# A nanobody against a bacterial pyridoxamine 5'-phosphate oxidase domain protein

The starting design is a nanobody that sits across several strands and an adjoining loop of its target, a bacterial pyridoxamine 5'-phosphate oxidase N-terminal domain-containing protein. Every structure here is computed, and every outcome is inferred from those structures without measurement.

Target sequence: MATLEMILNEAHTAVLATVDEKGRPHLRWMTPALIGGREGAVFAVTSPGFDKTRQLEKHPEVEWLFQTPLLDTVVMARGKINVLDNPSILAEVLESLGPYMHSFWRLQGEARDLVVLETIIEEAVCYWPLKGRKEVVSGW

Starting nanobody: EVQLVESGGGLVQTGDSLRLSCAASGSLSDNYPMAWFRQAPGKQRELVARVDADGSTKYADFAKVRFTISRDTAKQTVYLQMSSLRPEDTAVYYCAVRDYGRDYWGQGTQVTVSS

Computed backbone of the complex, before any changes:
């Protein structure tokens, strides 16, 4: 958690990789939120189209890439993503984004009907490319 | 809010079987994995097995052949069937649930396997 928190304080964005119904990978920039006391998941807010939420329900295996801008520290986190209809969690995510709401709106394009994406972390790898160092974090 | 109670531990002999149970009380979402971890004296807590809401499972290498995890979603209960127990399986076994990114843990149940 501390390493992810450091990266997001510096960069504020991360890449989410998903797989569509035809097995094709898709990438996008996201503004993820880390919530204290909920370290087992990565949260994000988005306004996906109805078809995209169904794709995530059918193909929930995803990976996140977090990195500092100069690639001093990289985290790759794998897990299963859930689309949540939960106003309380939505409020927590938006509160956590607080100082980074500007980045959120640029990436989301001011869309409405917000949903929460919850990635339950199964495995994470922390990598320091300039030091040639790698640490696999056994999770769940 | 969420509380976990393990049962089924005890003292057994090498080669014996045990079945651990863990019931979760309280309100949980529809998308919570359940898992068993263990911690032997002087060692770090380690995953034994996980079962996800969709029924998929993951096992640690040492558990793959000898242990089976299962769940009863209606009862919010997870089980660990342990077979061919060995002295190195001696540990406190903990039940865990992850819900909305929060981890909930039971108090643990002792499993002791004598030679």
């Amino acid at each position: 958690m501390a390493t992810l928190e450091m990266i997001l304080n510096e960069a504020h964005t991360a890449v989410l990789a998903t797989v569509d119904e035809k097995g094709r990978p898709h990438l996008r920039w996201m503004t993820p939120a880390l919530i204290g006391g909920r370290e087992g998941a990565v949260f994000a807010v988005t306004s996906p189209g109805f078809d995209k939420t169904r794709q995530l329900e059918k193909h929930p295996e995803v990976e996140w890439l977090f990195q500092t801008p100069l690639l001093d520290t990289v985290v790759m986190a794998r897990g299963k993503i859930n689309v949540l209809d939960n106003p309380s969690i939505l409020a927590e995510v938006l509160e956590s984004l607080g100082p980074y709401m500007h980045s959120f709106w640029r990436l989301q394009g001011e869309a409405r009907d917000l949903v929460v994406l919850e990635t339950i972390i199964e495995e994470a790898v922390c990598y320091w490319p300039l030091k040639g160092r790698k640490e696999v974090v056994s999770g769940w | 809010e969420v509380q976990l109670v393990e049962s089924g531990g005890g003292l057994v002999q090498t080669g014996d079987s045990l079945r651990l149970s863990c019931a979760a009380s309280g309100s949980l979402s529809d998308n919570y994995p359940m898992a068993w971890f263990r911690q032997a004296p002087g060692k770090q807590r380690e995953l034994v097995a996980r079962v996800d809401a969709d029924g998929s499972t993951k096992y640690a290498d040492f558990a793959k052949v000898r242990f089976t995890i299962s769940r009863d979603t209606a009862k919010q209960t997870v089980y660990l069937q342990m077979s061919s127990l060995r002295p190195e399986d001696t540990a406190v076994y903990y039940c865990a649930v992850r819900d909305y990114g929060r981890d909930y843990w039971g108090q643990g149940t002792q499993v002791t396997v004598s030679s």

Numbering runs sequentially along each chain, without an antibody numbering scheme. The target's last residue, Trp140, lies against the binder's Pro33, Ala35, Phe37, Arg50, Ala96, Arg98 and Asp103. In CDR2, Arg50 and Asp52 form salt bridges with target Glu122 and Lys80, respectively. CDR3 follows the target's loop from Arg38 to Gly40 and reaches Leu84 and Ile89.

Each round makes replacements in the incumbent, the best design so far, and is compared with it.

## 1. Position 99

Glutamate goes in place of Asp99, a CDR3 residue that only grazes target Arg38. The replacement is predicted to stabilize the complex, and this variant becomes the incumbent.

Glu99 has no lasting contact with the target. However, the binder's Tyr32 now packs against target Glu118 and Ile120 and hydrogen-bonds to Glu118. The benefit may be indirect, through a change in how the loops settle.

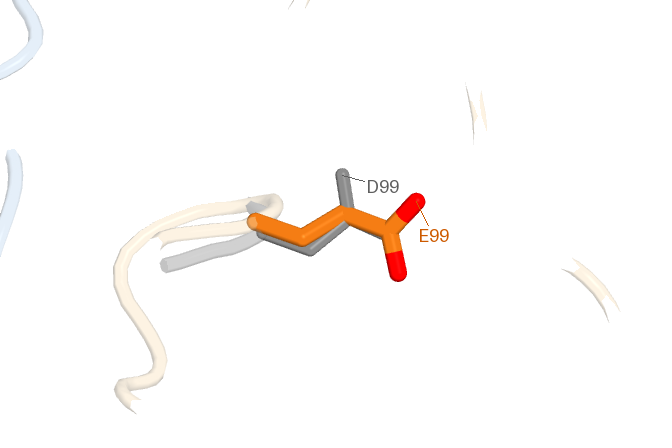
Glutamate in place of Asp99, with the old side chain gray and the new one orange; target residues, blue in these close-ups, are too distant to appear. Each close-up shows one of several predicted models, with close polar atoms joined by dashes; the text counts only contacts that most of the models share.

## 2. Position 100

Asparagine goes in place of Tyr100 in CDR3. The tyrosine packs against target Leu84 and Ile89 and hydrogen-bonds to Asn86, while its backbone bonds to Arg38 and Glu118.

The predicted effect is strongly negative, and the incumbent stays. No reliable binding arrangement emerges. A short, polar amide probably cannot cover the hydrophobic patch as the ring does.

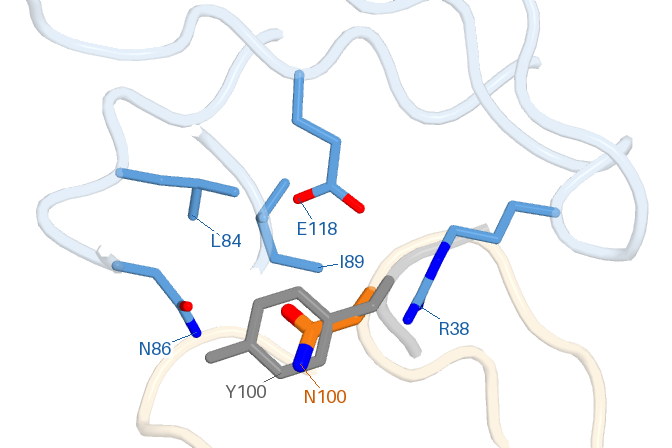
Asparagine in place of Tyr100, with target Arg38, Leu84, Asn86, Ile89 and Glu118.

## 3. Positions 52 and 100

This round puts asparagine in place of Asp52 and glutamate in place of Tyr100. Asp52 pairs with target Lys80 but lies near the like-charged Glu122; Tyr100 covers Leu84 and Ile89.

The variant comes out far behind in the prediction and is dropped. Its placement on the target is uncertain. Losing the salt bridge could contribute, as could bringing a carboxylate to a hydrophobic patch near target Glu118.

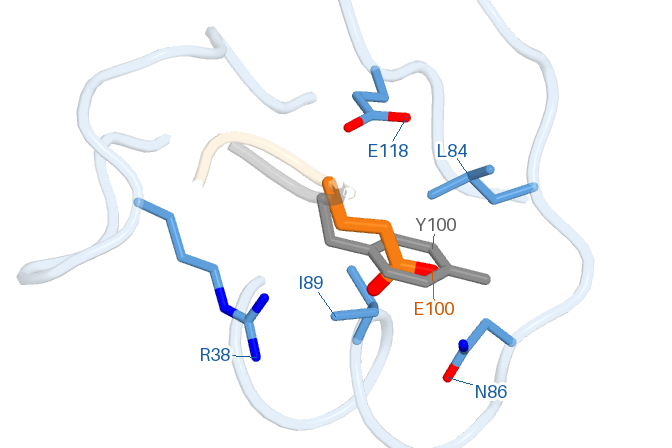
Glutamate in place of Tyr100, near target Leu84, Ile89 and Glu118.

## 4. Position 98

Phenylalanine goes in place of Arg98, a CDR3 residue that rests against target Gly40, Ile120 and Trp140 and hydrogen-bonds to the backbone of Ile121.

This is predicted to destabilize the complex severely, so arginine stays. The model finds no convincing fit. Arginine combines a long, flexible stem for packing with a tip that donates hydrogen bonds, and a rigid nonpolar ring is unlikely to serve both purposes.

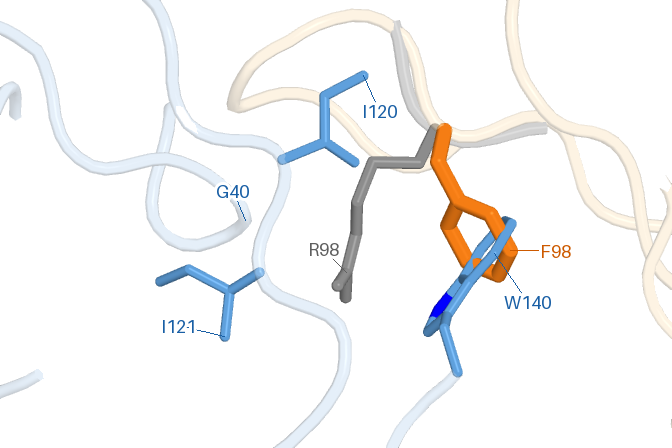
Phenylalanine in place of Arg98, with target Gly40, Ile120, Ile121 and Trp140.

## 5. Positions 52 and 101

The replacements are tyrosine in place of Asp52, the partner of target Lys80, and glutamine in place of Gly101. This CDR3 glycine bonds backbone to backbone with target Glu39 and Gly40, and its backbone also bonds to Glu118.

The predicted effect is strongly negative, and neither is kept. The binder has no well-defined position. A side chain at 101 may obstruct the close approach of the backbones, though the effect of Tyr52 cannot be separated out.

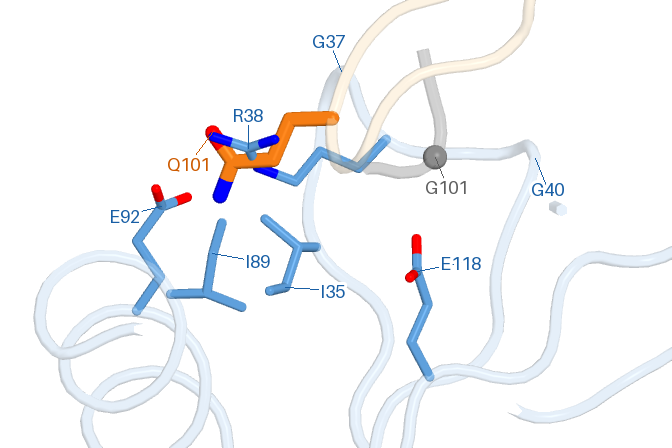
Glutamine in place of Gly101, among target Gly37, Arg38, Gly40 and Glu118.

## 6. Position 100

Glycine goes in place of Tyr100, removing the side chain that meets target Leu84, Asn86 and Ile89. The variant falls far behind in the prediction and is set aside.

No dependable docking is found. Glycine could in principle keep the backbone hydrogen bonds, so the result suggests that the ring's packing, or its restraint of the loop, is needed too.

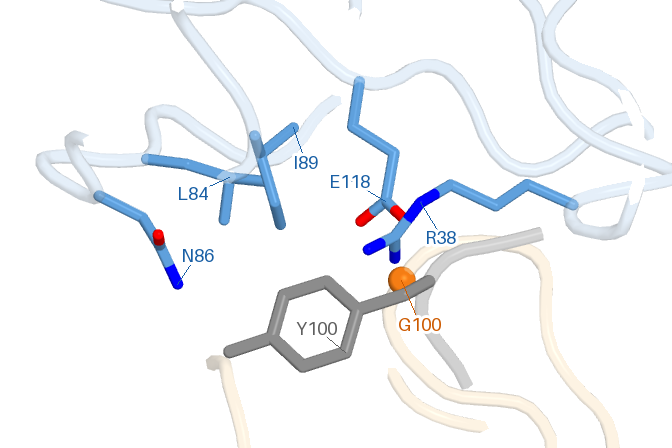
Glycine in place of Tyr100, beside target Arg38, Leu84, Asn86 and Ile89.

## 7. Positions 32 and 102

Valine goes in place of Tyr32 in CDR1, and aspartate in place of Arg102 in CDR3. Tyr32 contacts target Glu118 and Ile120. Arg102 hydrogen-bonds to the Gly37 backbone and lies against Arg38 despite their shared charge.

Together they are predicted to destabilize the complex greatly, and the incumbent remains. The binding geometry is unresolved. Aspartate might seem a natural partner for Arg38, but any such benefit may be outweighed by the packing lost when both side chains shrink.

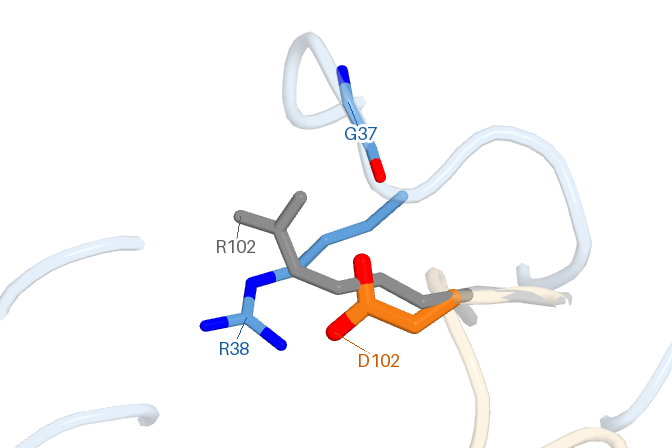
Aspartate in place of Arg102, near target Gly37 and Arg38.

## 8. Positions 56 and 100

Here tyrosine goes in place of Ser56, which hydrogen-bonds from CDR2 to target Lys80, and histidine in place of Tyr100, which covers Leu84 and Ile89.

The pair comes out far behind in the prediction and is discarded. The model cannot place the binder with confidence. Histidine's smaller, more polar ring may suit the patch poorly, and the added bulk at 56 could also interfere.

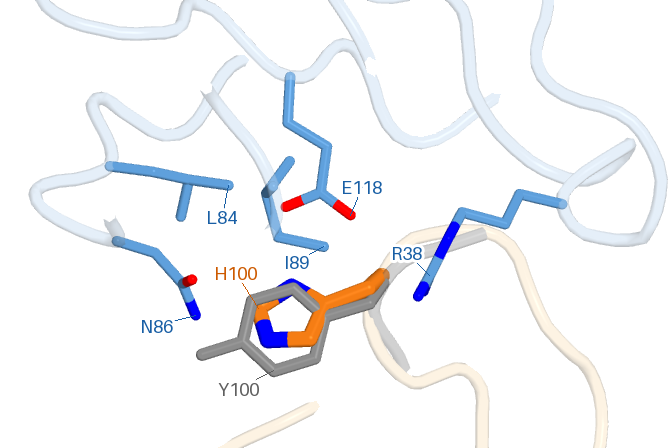
Histidine in place of Tyr100, with target Leu84, Asn86, Ile89 and Glu118.

## 9. Positions 33 and 52

Isoleucine goes in place of Pro33, which packs from CDR1 against target Ile120 and Trp140. Tryptophan goes in place of Asp52, which pairs with Lys80 near Glu122. The predicted effect is positive, and both pass into the new incumbent.

Ile33 keeps the proline's contacts and adds Glu122. Trp52 spreads over target Gly79, Lys80, Ile120 and Glu122, and hydrogen-bonds to Glu122. The binder's Asn31 gains contact with target Asn82, while Tyr32 loses Glu118 and Ile120. Broader packing and relief of the repulsion with Glu122 plausibly outweigh the lost salt bridge, although the two replacements cannot be credited separately here.

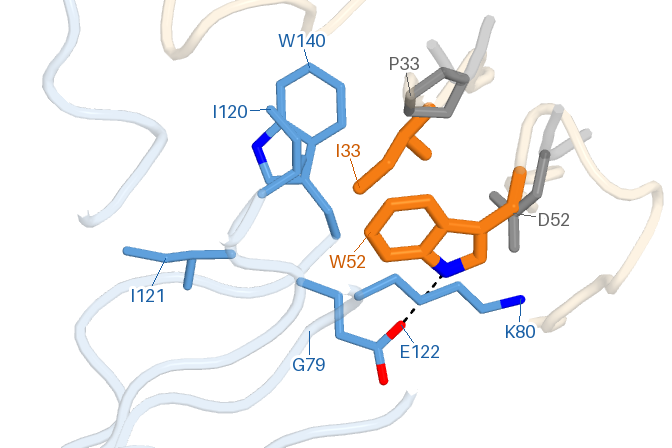
Isoleucine in place of Pro33 and tryptophan in place of Asp52, against target Gly79, Lys80, Ile120, Glu122 and Trp140.

## 10. Position 101

Leucine goes in place of Gly101, whose backbone pairs with that of target Glu39 and Gly40. A large destabilization of the complex is predicted, and glycine is retained.

No credible arrangement results. As with glutamine in round 5, there may be no room for a side chain, or the loop may need a conformation that glycine adopts most easily.

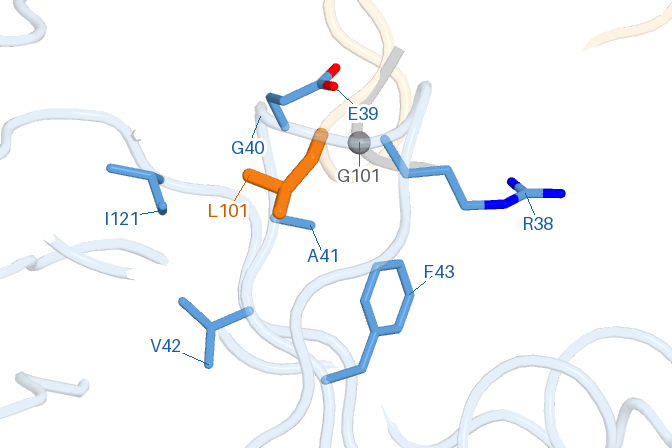
Leucine in place of Gly101, near target Glu39, Gly40, Ala41 and Phe43.

## 11. Position 33

Glutamate goes in place of Ile33, which touches target Ile120, Glu122 and Trp140. The variant comes out far behind in the prediction, so isoleucine stays.

The binder's placement becomes uncertain. A carboxylate here would probably be partly buried against nonpolar side chains and repelled by Glu122, costs that neither proline nor isoleucine pays.

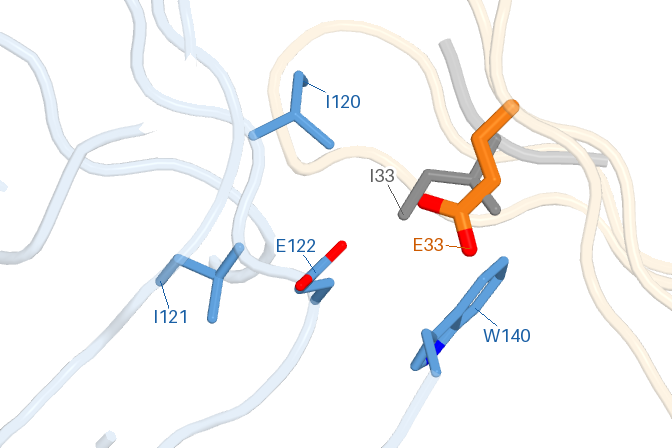
Glutamate in place of Ile33, beside target Ile120, Glu122 and Trp140.

## 12. Positions 52 and 55

Aspartate goes in place of Trp52, which covers target Gly79, Lys80, Ile120 and Glu122. Leucine goes in place of Gly55, a CDR2 residue with no regular target contact. The predicted effect is strongly negative, and the incumbent stands.

Asp52 recovers the Lys80 salt bridge, while Leu55 finds no steady partner. Other contacts shift, with the binder's Ile33 leaving Glu122 and Arg50 no longer packing on Trp140. Loss of the indole's packing is a likely cause, though leucine may also strain the loop.

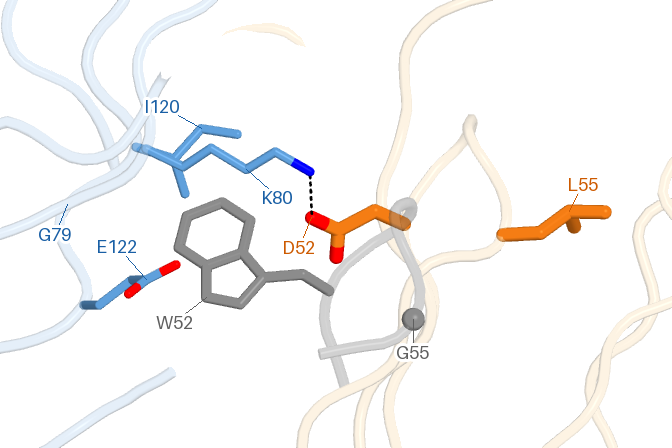
Aspartate in place of Trp52 and leucine in place of Gly55, with target Gly79, Lys80, Ile120 and Glu122.

## 13. Positions 54 and 58

In CDR2, glutamate goes in place of Asp54, which forms a salt bridge with target Lys80, and serine in place of Lys58, which brushes Glu123 and Trp140. The pair is predicted to destabilize the complex considerably and is not kept.

Glu54 preserves the salt bridge, and Ser58 makes no lasting contact. The binder's Asn31, Ile33 and Trp52 lose touch with Asn82, Glu122 and Gly79, respectively, while Arg50, Arg98 and Tyr100 gain contacts. This suggests a shifted fit, but does not readily explain so large an effect.

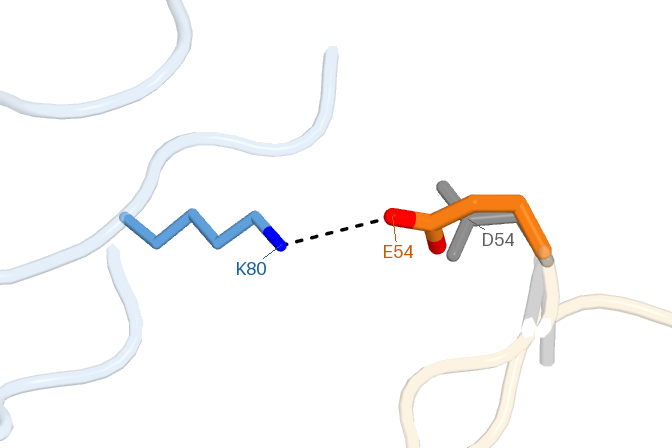
Glutamate in place of Asp54, next to target Lys80.

## 14. Position 52

Alanine goes in place of Trp52, which packs across target Gly79, Lys80, Ile120 and Glu122. The prediction puts the variant far behind, and tryptophan remains.

No trustworthy docking emerges. A methyl group offers neither tryptophan's broad surface and hydrogen bond nor aspartate's charge pairing, which probably leaves this part of the target without a partner.

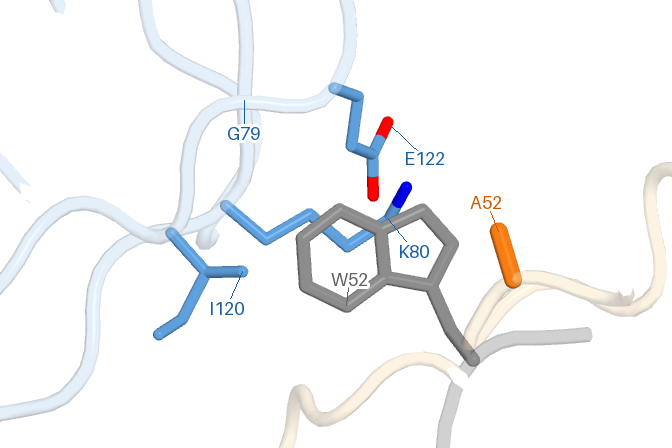
Alanine in place of Trp52, facing target Gly79, Lys80, Ile120 and Glu122.

## 15. Positions 56 and 102

Threonine goes in place of both Ser56, which hydrogen-bonds to target Lys80, and Arg102, which lies against Arg38. The predicted effect is negative, and the incumbent is unchanged.

Thr56 keeps the bond to Lys80. Thr102 bonds to the target's Gly37 backbone but no longer packs on Arg38. That packing may be worth more than the repulsion costs, although the extra methyl at 56 could share responsibility.

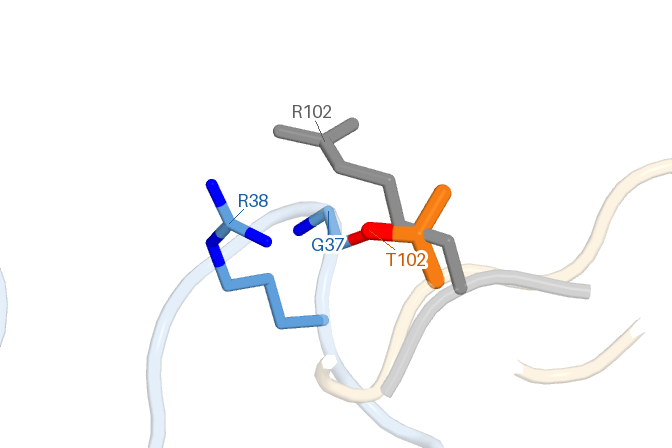
Threonine in place of Arg102, with target Gly37 and Arg38.

## 16. Position 52

Aspartate alone goes in place of Trp52, which lies over target Gly79, Lys80, Ile120 and Glu122. This is predicted to destabilize the complex markedly and is not adopted.

The Lys80 salt bridge returns, but the indole's contacts vanish. Despite some gains elsewhere, the binder's Asn31 loses Asn82, Ile33 loses Glu122, and Arg98 loses Ile120. This round isolates position 52: with Ile33 present, tryptophan is clearly favored over aspartate, probably because it fills the interface and supports neighboring contacts.

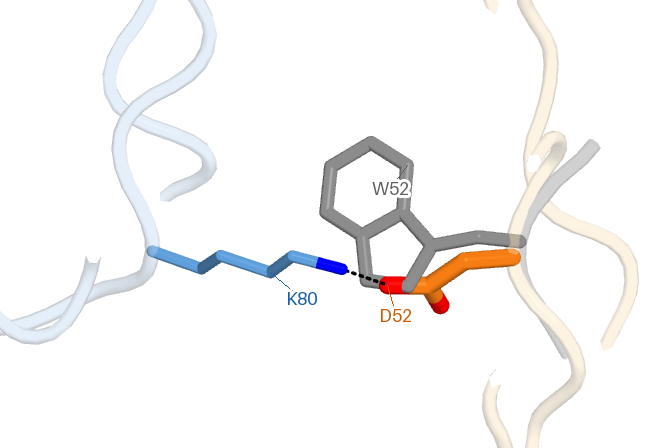
Aspartate in place of Trp52, near target Lys80.

## 17. Positions 58 and 100

Glutamate goes in place of Lys58, which skims target Glu123 and Trp140, and leucine in place of Tyr100, which covers Leu84 and Ile89. The variant comes out far behind in the prediction and is left aside.

Glu58 forms a salt bridge with target Lys80 but also approaches the like-charged Glu122. Leu100 keeps the backbone bonds to Arg38 and Glu118 and touches Ile89, but misses Leu84. Either the repulsion or the shorter reach could be responsible.

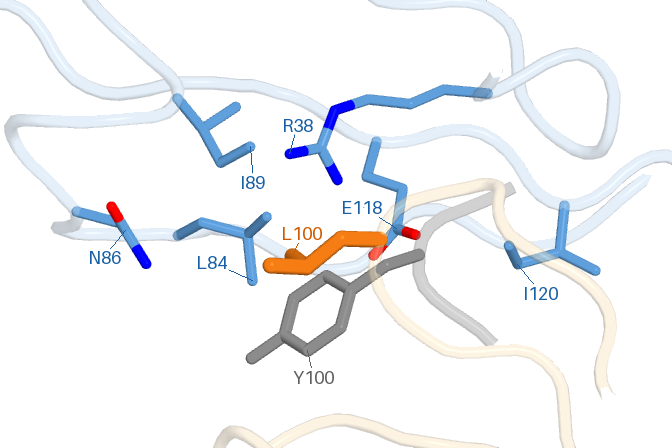
Leucine in place of Tyr100, with target Arg38, Leu84, Ile89 and Glu118.

## 18. Position 98

Threonine goes in place of Arg98, which contacts target Gly40, Ile120 and Trp140 and bonds to the Ile121 backbone. The predicted effect is strongly negative, and arginine is kept.

The model settles on no clear binding mode. Threonine can donate a hydrogen bond but is probably too short. Together with round 4, this suggests that the site needs both reach and a polar tip.

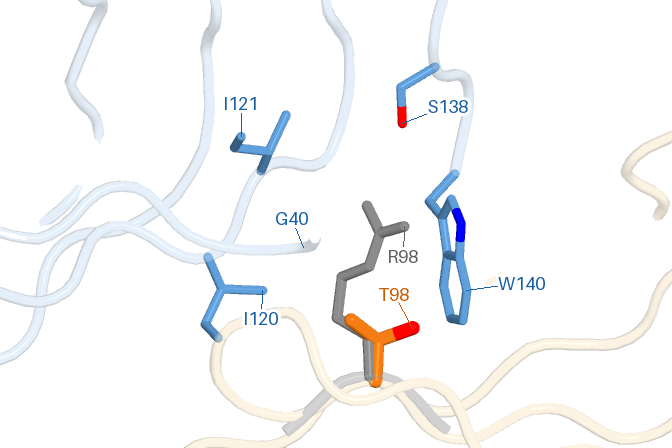
Threonine in place of Arg98, among target Gly40, Ile120, Ile121 and Trp140.

## What the target asks of a binder

The best design is the incumbent from round 9, carrying Ile33, Trp52 and Glu99. It comes out far ahead of the start in the prediction, with a confidently modelled interface.

Final nanobody: EVQLVESGGGLVQTGDSLRLSCAASGSLSDNYIMAWFRQAPGKQRELVARVWADGSTKYADFAKVRFTISRDTAKQTVYLQMSSLRPEDTAVYYCAVREYGRDYWGQGTQVTVSS

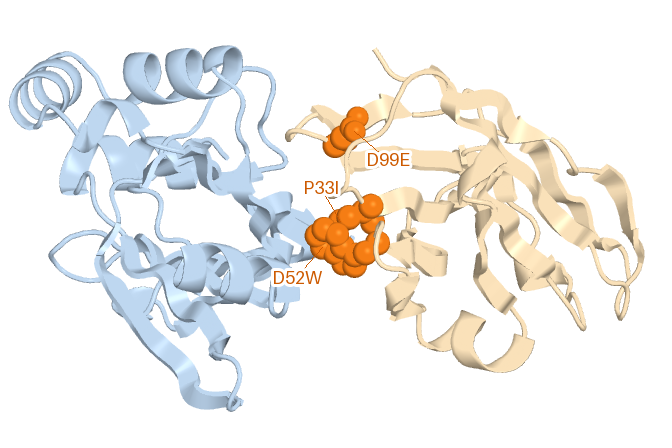
The final complex, with the target pale blue, the binder pale orange and the side chains that differ from the start as orange spheres.

The predictions favor close packing around target Ile120 and Trp140. The binder supplies this with a nonpolar residue at 33, tryptophan at 52 and arginine at 98, the last two also donating hydrogen bonds. Ala35, Phe37, Leu47, Arg50, Ala96 and Asp103 complete the seat for Trp140, though none was varied. Nearby, Arg50 pairs with target Glu122, while Asp54 and Ser56 engage Lys80.

In CDR3, the predictions favor tyrosine at 100 to span target Leu84 and Ile89, and glycine at 101 to let the backbones meet. Glutamate is preferred to aspartate at 99, apparently indirectly. The case for arginine at 102 is less certain, since it was only replaced alongside other residues.

They disfavor a negative charge at 33, small residues at 52, a short or nonpolar side chain at 98, a small residue at 100 and bulk at 101. In these models, a salt bridge to Lys80 does not make up for lost packing.